Q: The target is a bacterial cupin domain-containing protein, with this sequence: MGKETWKFSHNEAANAVFTEGMRKIFEYRDLGVKDATNGDYVAHIVKANGRKDTDEVQHWHVHDCDFQMVYVLKGWAKFEYAGEGVHTIRAGDCINQRPLIPHREIECSPDMELLEIVSPANFETRIVDAPAEAAE

The starting design is a 75-residue minibinder: SLEIRLLRRFKELIEEFEEALEKDEEKLEEILKEAKEIYKEIKKYPGIETHERQDISYIVQYYELVVNKKRKERR

This is the structural model for those sequences.
Amino acid sequence: MGKETWKFSHNEAANAVFTEGMRKIFEYRDLGVKDATNGDYVAHIVKANGRKDTDEVQHWHVHDCDFQMVYVLKGWAKFEYAGEGVHTIRAGDCINQRPLIPHREIECSPDMELLEIVSPANFETRIVDAPAEAAE
Amino acid sequence: SLEIRLLRRFKELIEEFEEALEKDEEKLEEILKEAKEIYKEIKKYPGIETHERQDISYIVQYYELVVNKKRKERR
Repeated sequence: MGKETWKFSHNEAANAVFTEGMRKIFEYRDLGVKDATNGDYVAHIVKANGRKDTDEVQHWHVHDCDFQMVYVLKGWAKFEYAGEGVHTIRAGDCINQRPLIPHREIECSPDMELLEIVSPANFETRIVDAPAEAAE
Repeated sequence: SLEIRLLRRFKELIEEFEEALEKDEEKLEEILKEAKEIYKEIKKYPGIETHERQDISYIVQYYELVVNKKRKERR
């Protein structure tokens, strides 16, 4: 809303800043979209840091959002989706994660990098029970 | 600033929870309570990075699952 107040932005890769997440297996590079769109969108790069941490096995969860896409830049990531099965996405692949689809991250390569875009930036995430028909 | 102190404190709670898993299940509940309070407060700050907010939300929910499992095991 209020697109008349949005800004132009150019986030240069040469000046990239990666920040370690609270879950230390990932680093994040903000791309400036959240600020430029007043929180209507967020875009960031998610980068695996080479660590393996099975204690952070991904639980089934949903995102209460209007739009979410994941585009893999390097390596691969494996996700499971309620009603859609297990998908391994590799560099160049894109998944549209429809709002509220139950899913979990199974694993990723140690060199994984992906672009994630979500609207709105302040979306909610909820851990949910595994779906009865889950593939794994 | 308050949001910076909240983020720093949350990082401390992550370490405390890991220690308490080995040593003191009653302390787990105290840590979870504080983690929930921090999450409630940081939601008020639109300047908090999306990934930080999402990680904190997920960690709080995960800690609650762990605490509930431990309670069931004591019965």

How does it sit?

A: All structures and binding effects here are computed, not measured. The binder's third helix makes most of the contact. Its Thr50, Arg53, Gln54 and Gln61 hydrogen-bond to the target's backbone between Ala121 and Ile127. Its Asp55 grips the target loop carrying Met22 and Arg23, while Leu7, Lys11, Ile56 and Ile59 gather around that methionine.

Q: The first round puts serine in place of Ala35 and phenylalanine in place of His51. How does this variant bind?

A: About as well as the start, by prediction. Position 35 has no lasting target contact. Phe51 keeps the histidine's contact with target Tyr28 and adds Thr19 and Gly21, while binder Arg53 trades its salt bridge for other contacts. The start remains the best design so far.

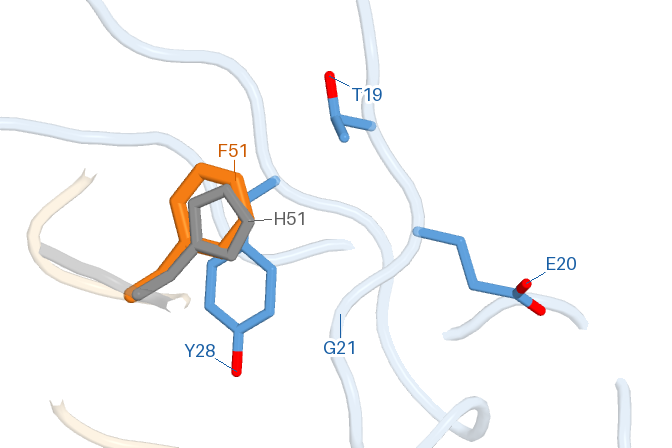
Phenylalanine in place of His51 near target Thr19, Gly21 and Tyr28, with the old side chain gray, the new orange and the target blue. Only one of the repeated predictions is pictured each time, with dashes for its possible hydrogen bonds; the text goes by what most predictions agree on, which may be fewer bonds.

Q: What do arginine in place of Lys11, phenylalanine in place of His51 and isoleucine in place of Leu65 do to binding?

A: Predicted binding holds steady, so none is kept. Arg11 still rests on target Met22, and Ile65 on target Ile127, as these conservative swaps would suggest. Phe51 again broadens its contact without an overall gain.

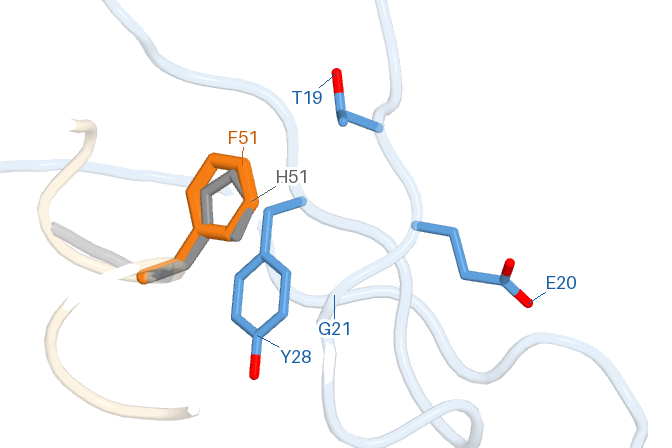
Phenylalanine in place of His51, beside target Thr19 and Tyr28.

Q: What is the impact of methionine in place of Thr50 and lysine in place of Arg53?

A: Computed binding strength decreases, and both are dropped. Methionine lacks threonine's hydroxyl, losing the hydrogen bond to target Ala121, and shifts from Val42 toward Lys34 and Asn122. Lysine keeps the charge but neither arginine's bond to target Phe123 nor its salt bridge to Glu124. Either edit could be responsible.

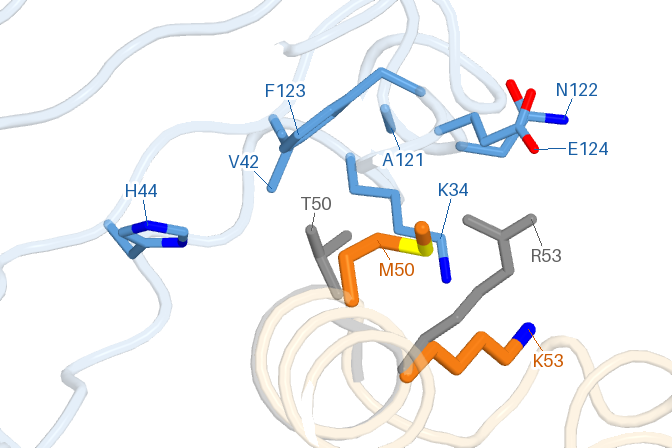
Methionine in place of Thr50 and lysine in place of Arg53, near target Val42, Ala121 and Glu124.

Q: Do aspartate in place of Glu49 and lysine in place of Ile56 make the association less stable?

A: Yes, much less stable in the model, so neither stays. Glu49 only grazed target Lys34, whereas Asp49 sits near the like charge of target Asp30. Lys56 gives up isoleucine's contact with target Met22, and binder Leu7 and Lys11 lose theirs too. Repulsion and a broken greasy cluster probably both hurt.

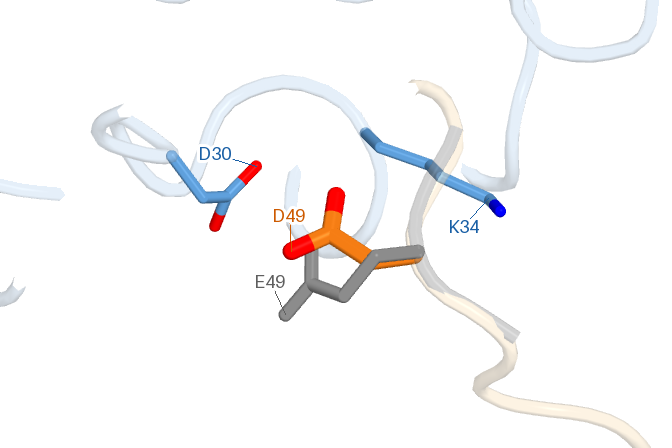
Aspartate in place of Glu49, with target Asp30 and Lys34.

Q: Is glutamate in place of Arg53, with histidine in place of Gln61, a downgrade?

A: Yes, a large predicted downgrade, and it is discarded. Glu53 cannot form arginine's salt bridge and hardly reaches the target. Glutamine's amide, both donor and acceptor, bonded to the backbone of target Thr125 and Ile127; histidine keeps only the Thr125 bond. Binder Leu65 also comes off Ile127.

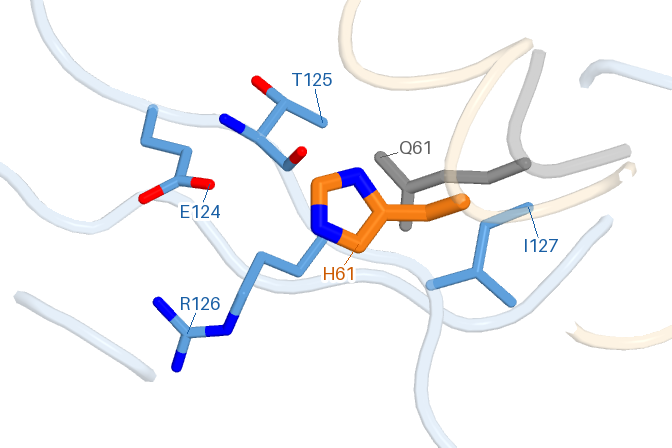
Histidine in place of Gln61, against target Thr125 to Ile127.

Q: How does the design bind with tyrosine in place of Thr50 and alanine in place of Glu52?

A: More weakly than the best design so far, as modelled, so both go. Tyr50 reaches target His44, Phe123 and Glu116 but forfeits the Ala121 bond. Ala52 settles on target Met22, which glutamate only brushed. Binder Asp55 loses its backbone bonds to that loop, perhaps because the bulky ring shifts the helix.

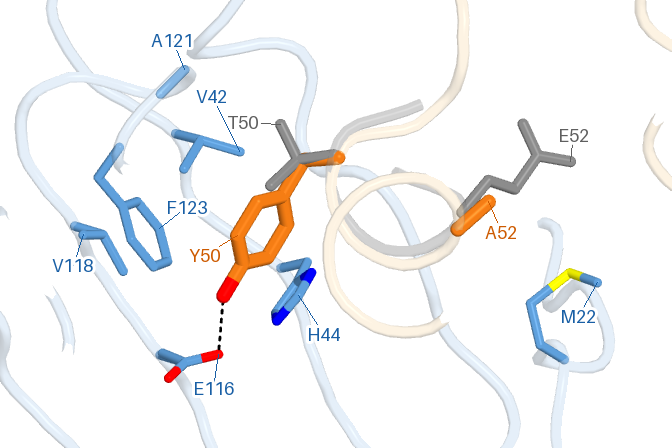
Tyrosine in place of Thr50 and alanine in place of Glu52, near target Met22, Val42 and His44.

Q: What does tyrosine in place of both Glu52 and Arg53 do?

A: Nothing notable to predicted binding, and it is not kept. Tyr52 lies on target Thr19 and Met22, while Tyr53 abandons arginine's bonds to target Phe123 and Glu124. A gain may be offsetting a loss, or Arg53 may matter less than its contacts suggest.

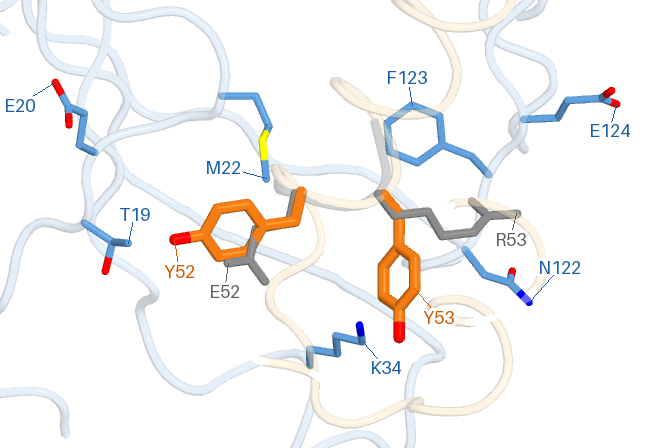
Tyrosines in place of Glu52 and Arg53, near target Thr19, Met22 and Glu124.

Q: What is the effect of methionine in place of Glu49 and isoleucine in place of Arg53?

A: Expected binding strength is essentially unaffected, so the start stands. Met49 only skims the target, and Ile53 makes no lasting contact. The salt bridge to target Glu124 therefore looks dispensable, though removing an acid near target Asp30 may compensate.

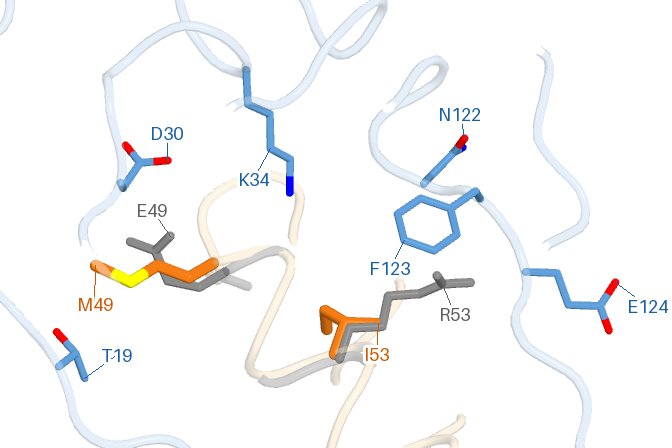
Methionine in place of Glu49 and isoleucine in place of Arg53, near target Asp30 and Glu124.

Q: Do histidine in place of the binder's Asp55 and lysine in place of Gln61 destabilize the complex?

A: Yes, severely in the prediction, and both are rejected. His55 still touches target Met22 and Arg23, but without aspartate's backbone bonds or salt bridge. Lys61 leans on target Ile127 without glutamine's bonds. Two polar anchors vanish together, so their shares cannot be separated.

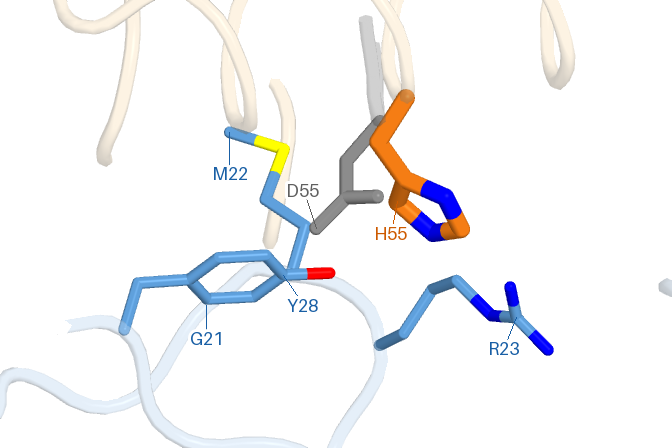
Histidine in place of binder Asp55, by target Met22 and Arg23.

Q: Is asparagine in place of Arg53, with glutamate in place of Gln61, a step down?

A: Yes, a steep one as computed, and it is set aside. Asn53 scarcely meets target Phe123. Glu61 keeps the bond to target Ile127 but loses Thr125, plausibly because a carboxylate cannot donate a hydrogen bond. Since Arg53 has been replaceable before, suspicion leans toward position 61.

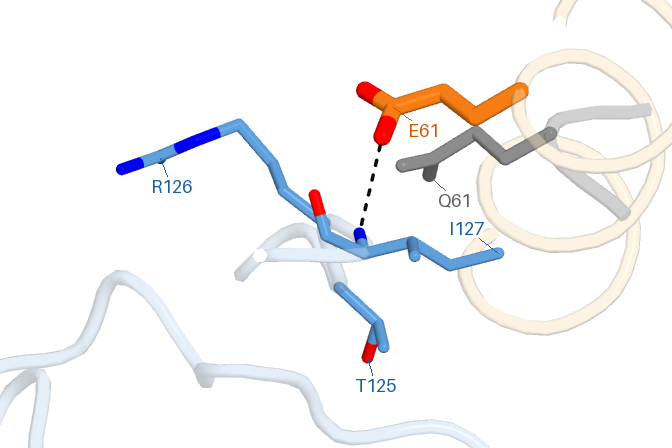
Glutamate in place of Gln61, alongside target Thr125 to Ile127.

Q: How does it bind with arginine in place of His51, phenylalanine in place of Arg53 and valine in place of Ile56?

A: Far more weakly, the model predicts, so nothing carries forward. Arg51 keeps contact with target Tyr28 but brings positive charge close to target Arg23, a likely penalty. Phe53 loses arginine's bonds, and the smaller Val56 still touches target Met22.

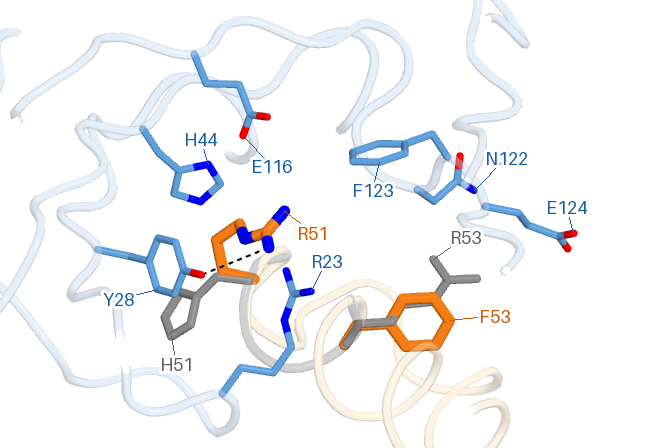
Arginine in place of His51 and phenylalanine in place of Arg53, near target Arg23, Tyr28 and Phe123.

Q: What do valine in place of Ile14, methionine in place of Gln61 and glutamate in place of Tyr62 do?

A: They weaken predicted binding and are dropped. Val14 loses a faint contact with target Met22. Met61 lies along target Thr125 to Ile127 but lacks glutamine's hydrogen bonds. Glu62 stays on target His59 while approaching the like charge of Glu56.

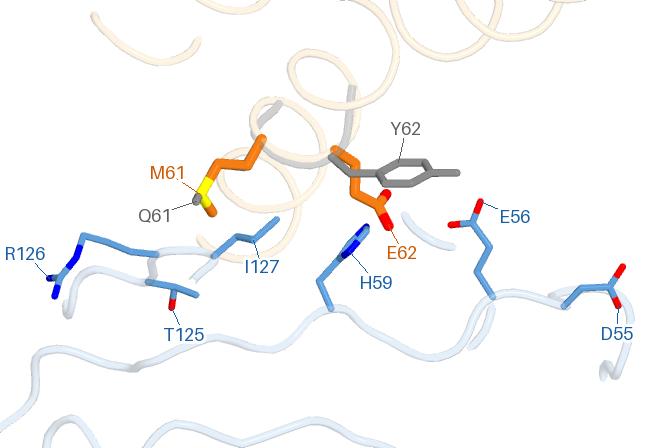
Methionine in place of Gln61 and glutamate in place of Tyr62, near target Glu56, His59 and Ile127.

Q: What impact do arginine in place of Lys11 and lysine in place of Tyr62 have?

A: Modelled binding strength increases, making this the best design so far. Arg11 keeps its contact with target Met22, and its guanidinium adds bonds to the backbone of Glu20 and Gly21. Lys62 rests on target His59 as tyrosine did, and may suit the acidic residues nearby. Arg11 brought neither those bonds nor a gain in the second round, so the credit stays with the pair.

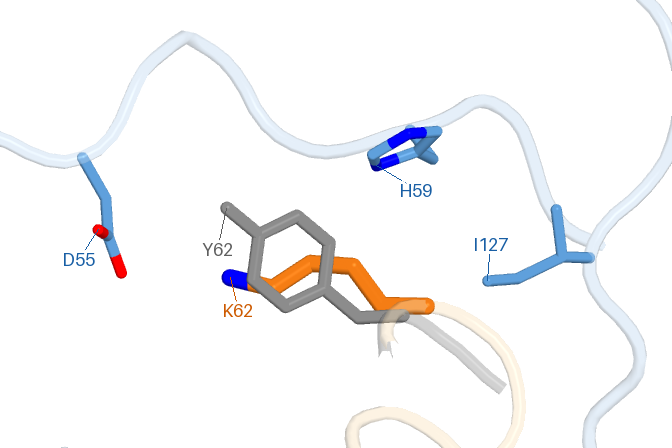
Lysine in place of Tyr62, near target Asp55 and His59.

Q: From that design, do tyrosine in place of Lys62 and isoleucine in place of Leu65 lower stability?

A: No, computed stability is about the same, and neither is adopted. Tyr62 and Ile65 preserve the contacts with target His59 and Ile127, respectively, though binder Arg11 loses its bond to target Gly21. Lysine does not appear essential at 62.

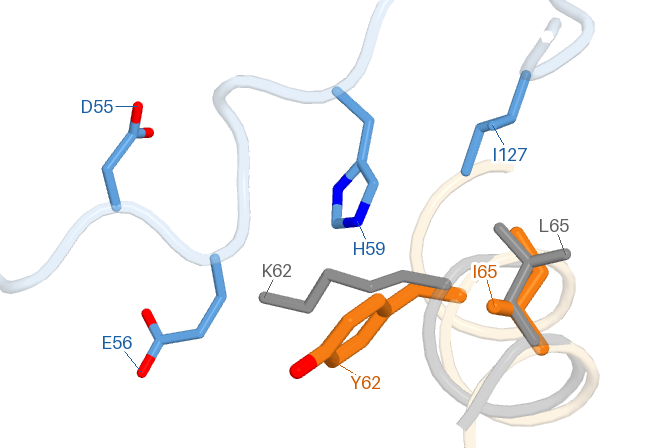
Tyrosine in place of Lys62 and isoleucine in place of Leu65, by target His59 and Ile127.

Q: Are phenylalanine in place of His51, aspartate in place of Gln54 and leucine in place of Ile59 a downgrade?

A: No, a lateral move by prediction, and not kept. Asp54 retains glutamine's bond to target Thr125 but loses the one to Phe123's backbone. Phe51 adds target Thr19 and Gly21, and Leu59 sits more fully on Met22 and Arg23, which may make up the difference.

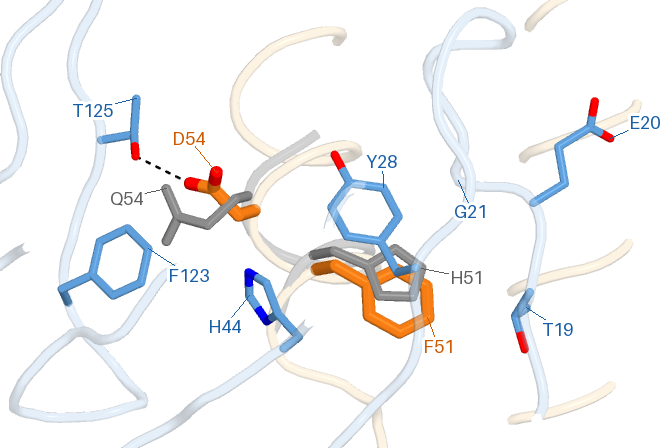
Phenylalanine in place of His51 and aspartate in place of Gln54, near target Tyr28, Phe123 and Thr125.

Q: How does it bind with valine in place of Ile14, tyrosine in place of His51 and glutamate in place of Lys62?

A: Much like the best design so far, in the model, so that design stays. Val14 lets go of target Met22, Tyr51 keeps Tyr28, and Glu62 gains a hydrogen bond to His59. Even reversed charge seems tolerable at 62, which weakens a simple electrostatic explanation for lysine.

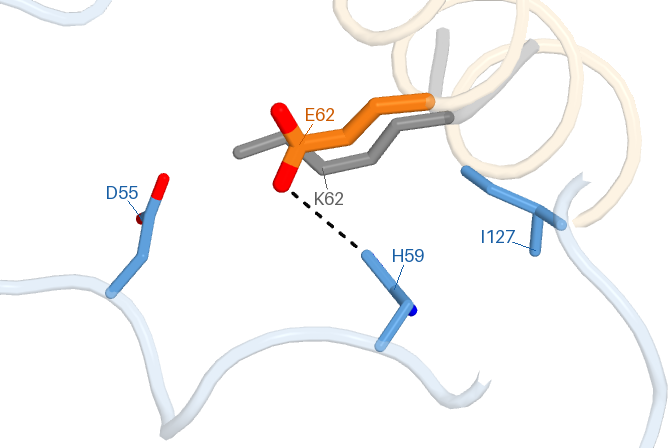
Glutamate in place of Lys62, next to target His59.

Q: What do leucine in place of Glu25, phenylalanine in place of His51 and phenylalanine in place of Glu52 do?

A: They strengthen predicted binding, and all are kept. Position 25 makes no lasting target contact, so contacts cannot explain any part it plays. Phe51 adds target Thr19 to Tyr28, and Phe52 covers Thr19, Gly21 and Met22, where glutamate hardly reached. Binder Phe10 also meets target Met22. Earlier Phe51 variants only broke even, so Phe52 or the paired rings may matter, though neither is isolated.

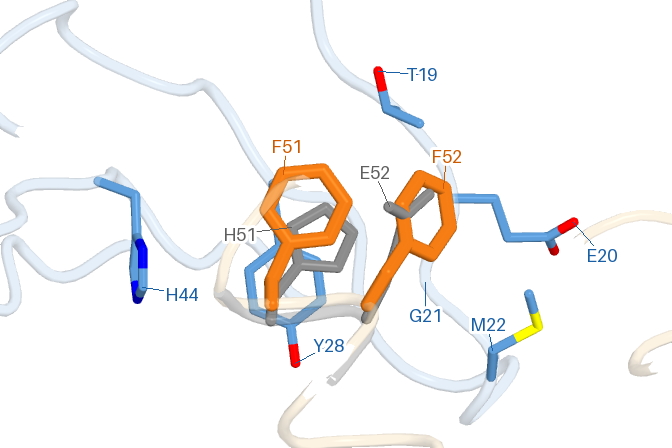
Phenylalanines in place of His51 and Glu52, against target Thr19, Met22 and Tyr28.

Q: Which design is best overall?

A: That one, which carries Arg11, Leu25, Phe51, Phe52 and Lys62 and is predicted to bind better than the start, with a confidently modelled interface.

Its sequence is: SLEIRLLRRFRELIEEFEEALEKDLEKLEEILKEAKEIYKEIKKYPGIETFFRQDISYIVQKYELVVNKKRKERR

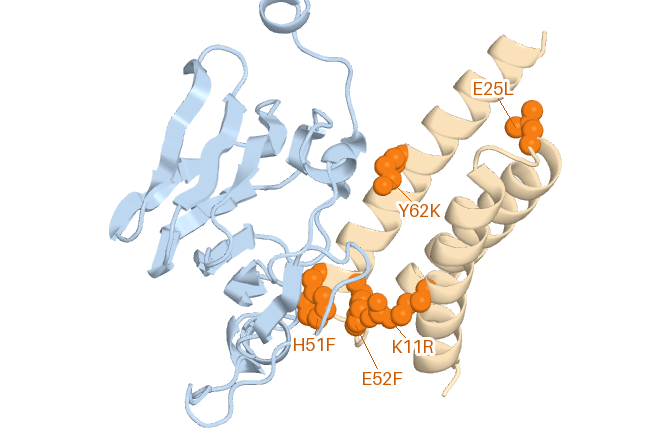
The whole final complex, with the target pale blue, the binder pale orange and the changed side chains as orange spheres.

Q: What does this target want from a binder?

A: The predictions favor nonpolar cover around target Met22, from binder positions 7, 10, 14, 56 and 59, extended toward Thr19 and Tyr28 by aromatic rings at 51 and 52. They also favor polar side chains that bond to the target's backbone: arginine at 11 and aspartate at 55 for the Glu20 to Arg23 loop, threonine at 50 for Ala121, and glutamine at 61 for Thr125 and Ile127. Binder positions 53, 54, 62 and 65 tolerate some substitution.

Since edits always came in groups, the warnings are inferences. The predictions disfavor bulk at 50, lysine at 56, a short acid at 49 near target Asp30, positive charge at 51 near target Arg23, and replacing binder Asp55 or Gln61.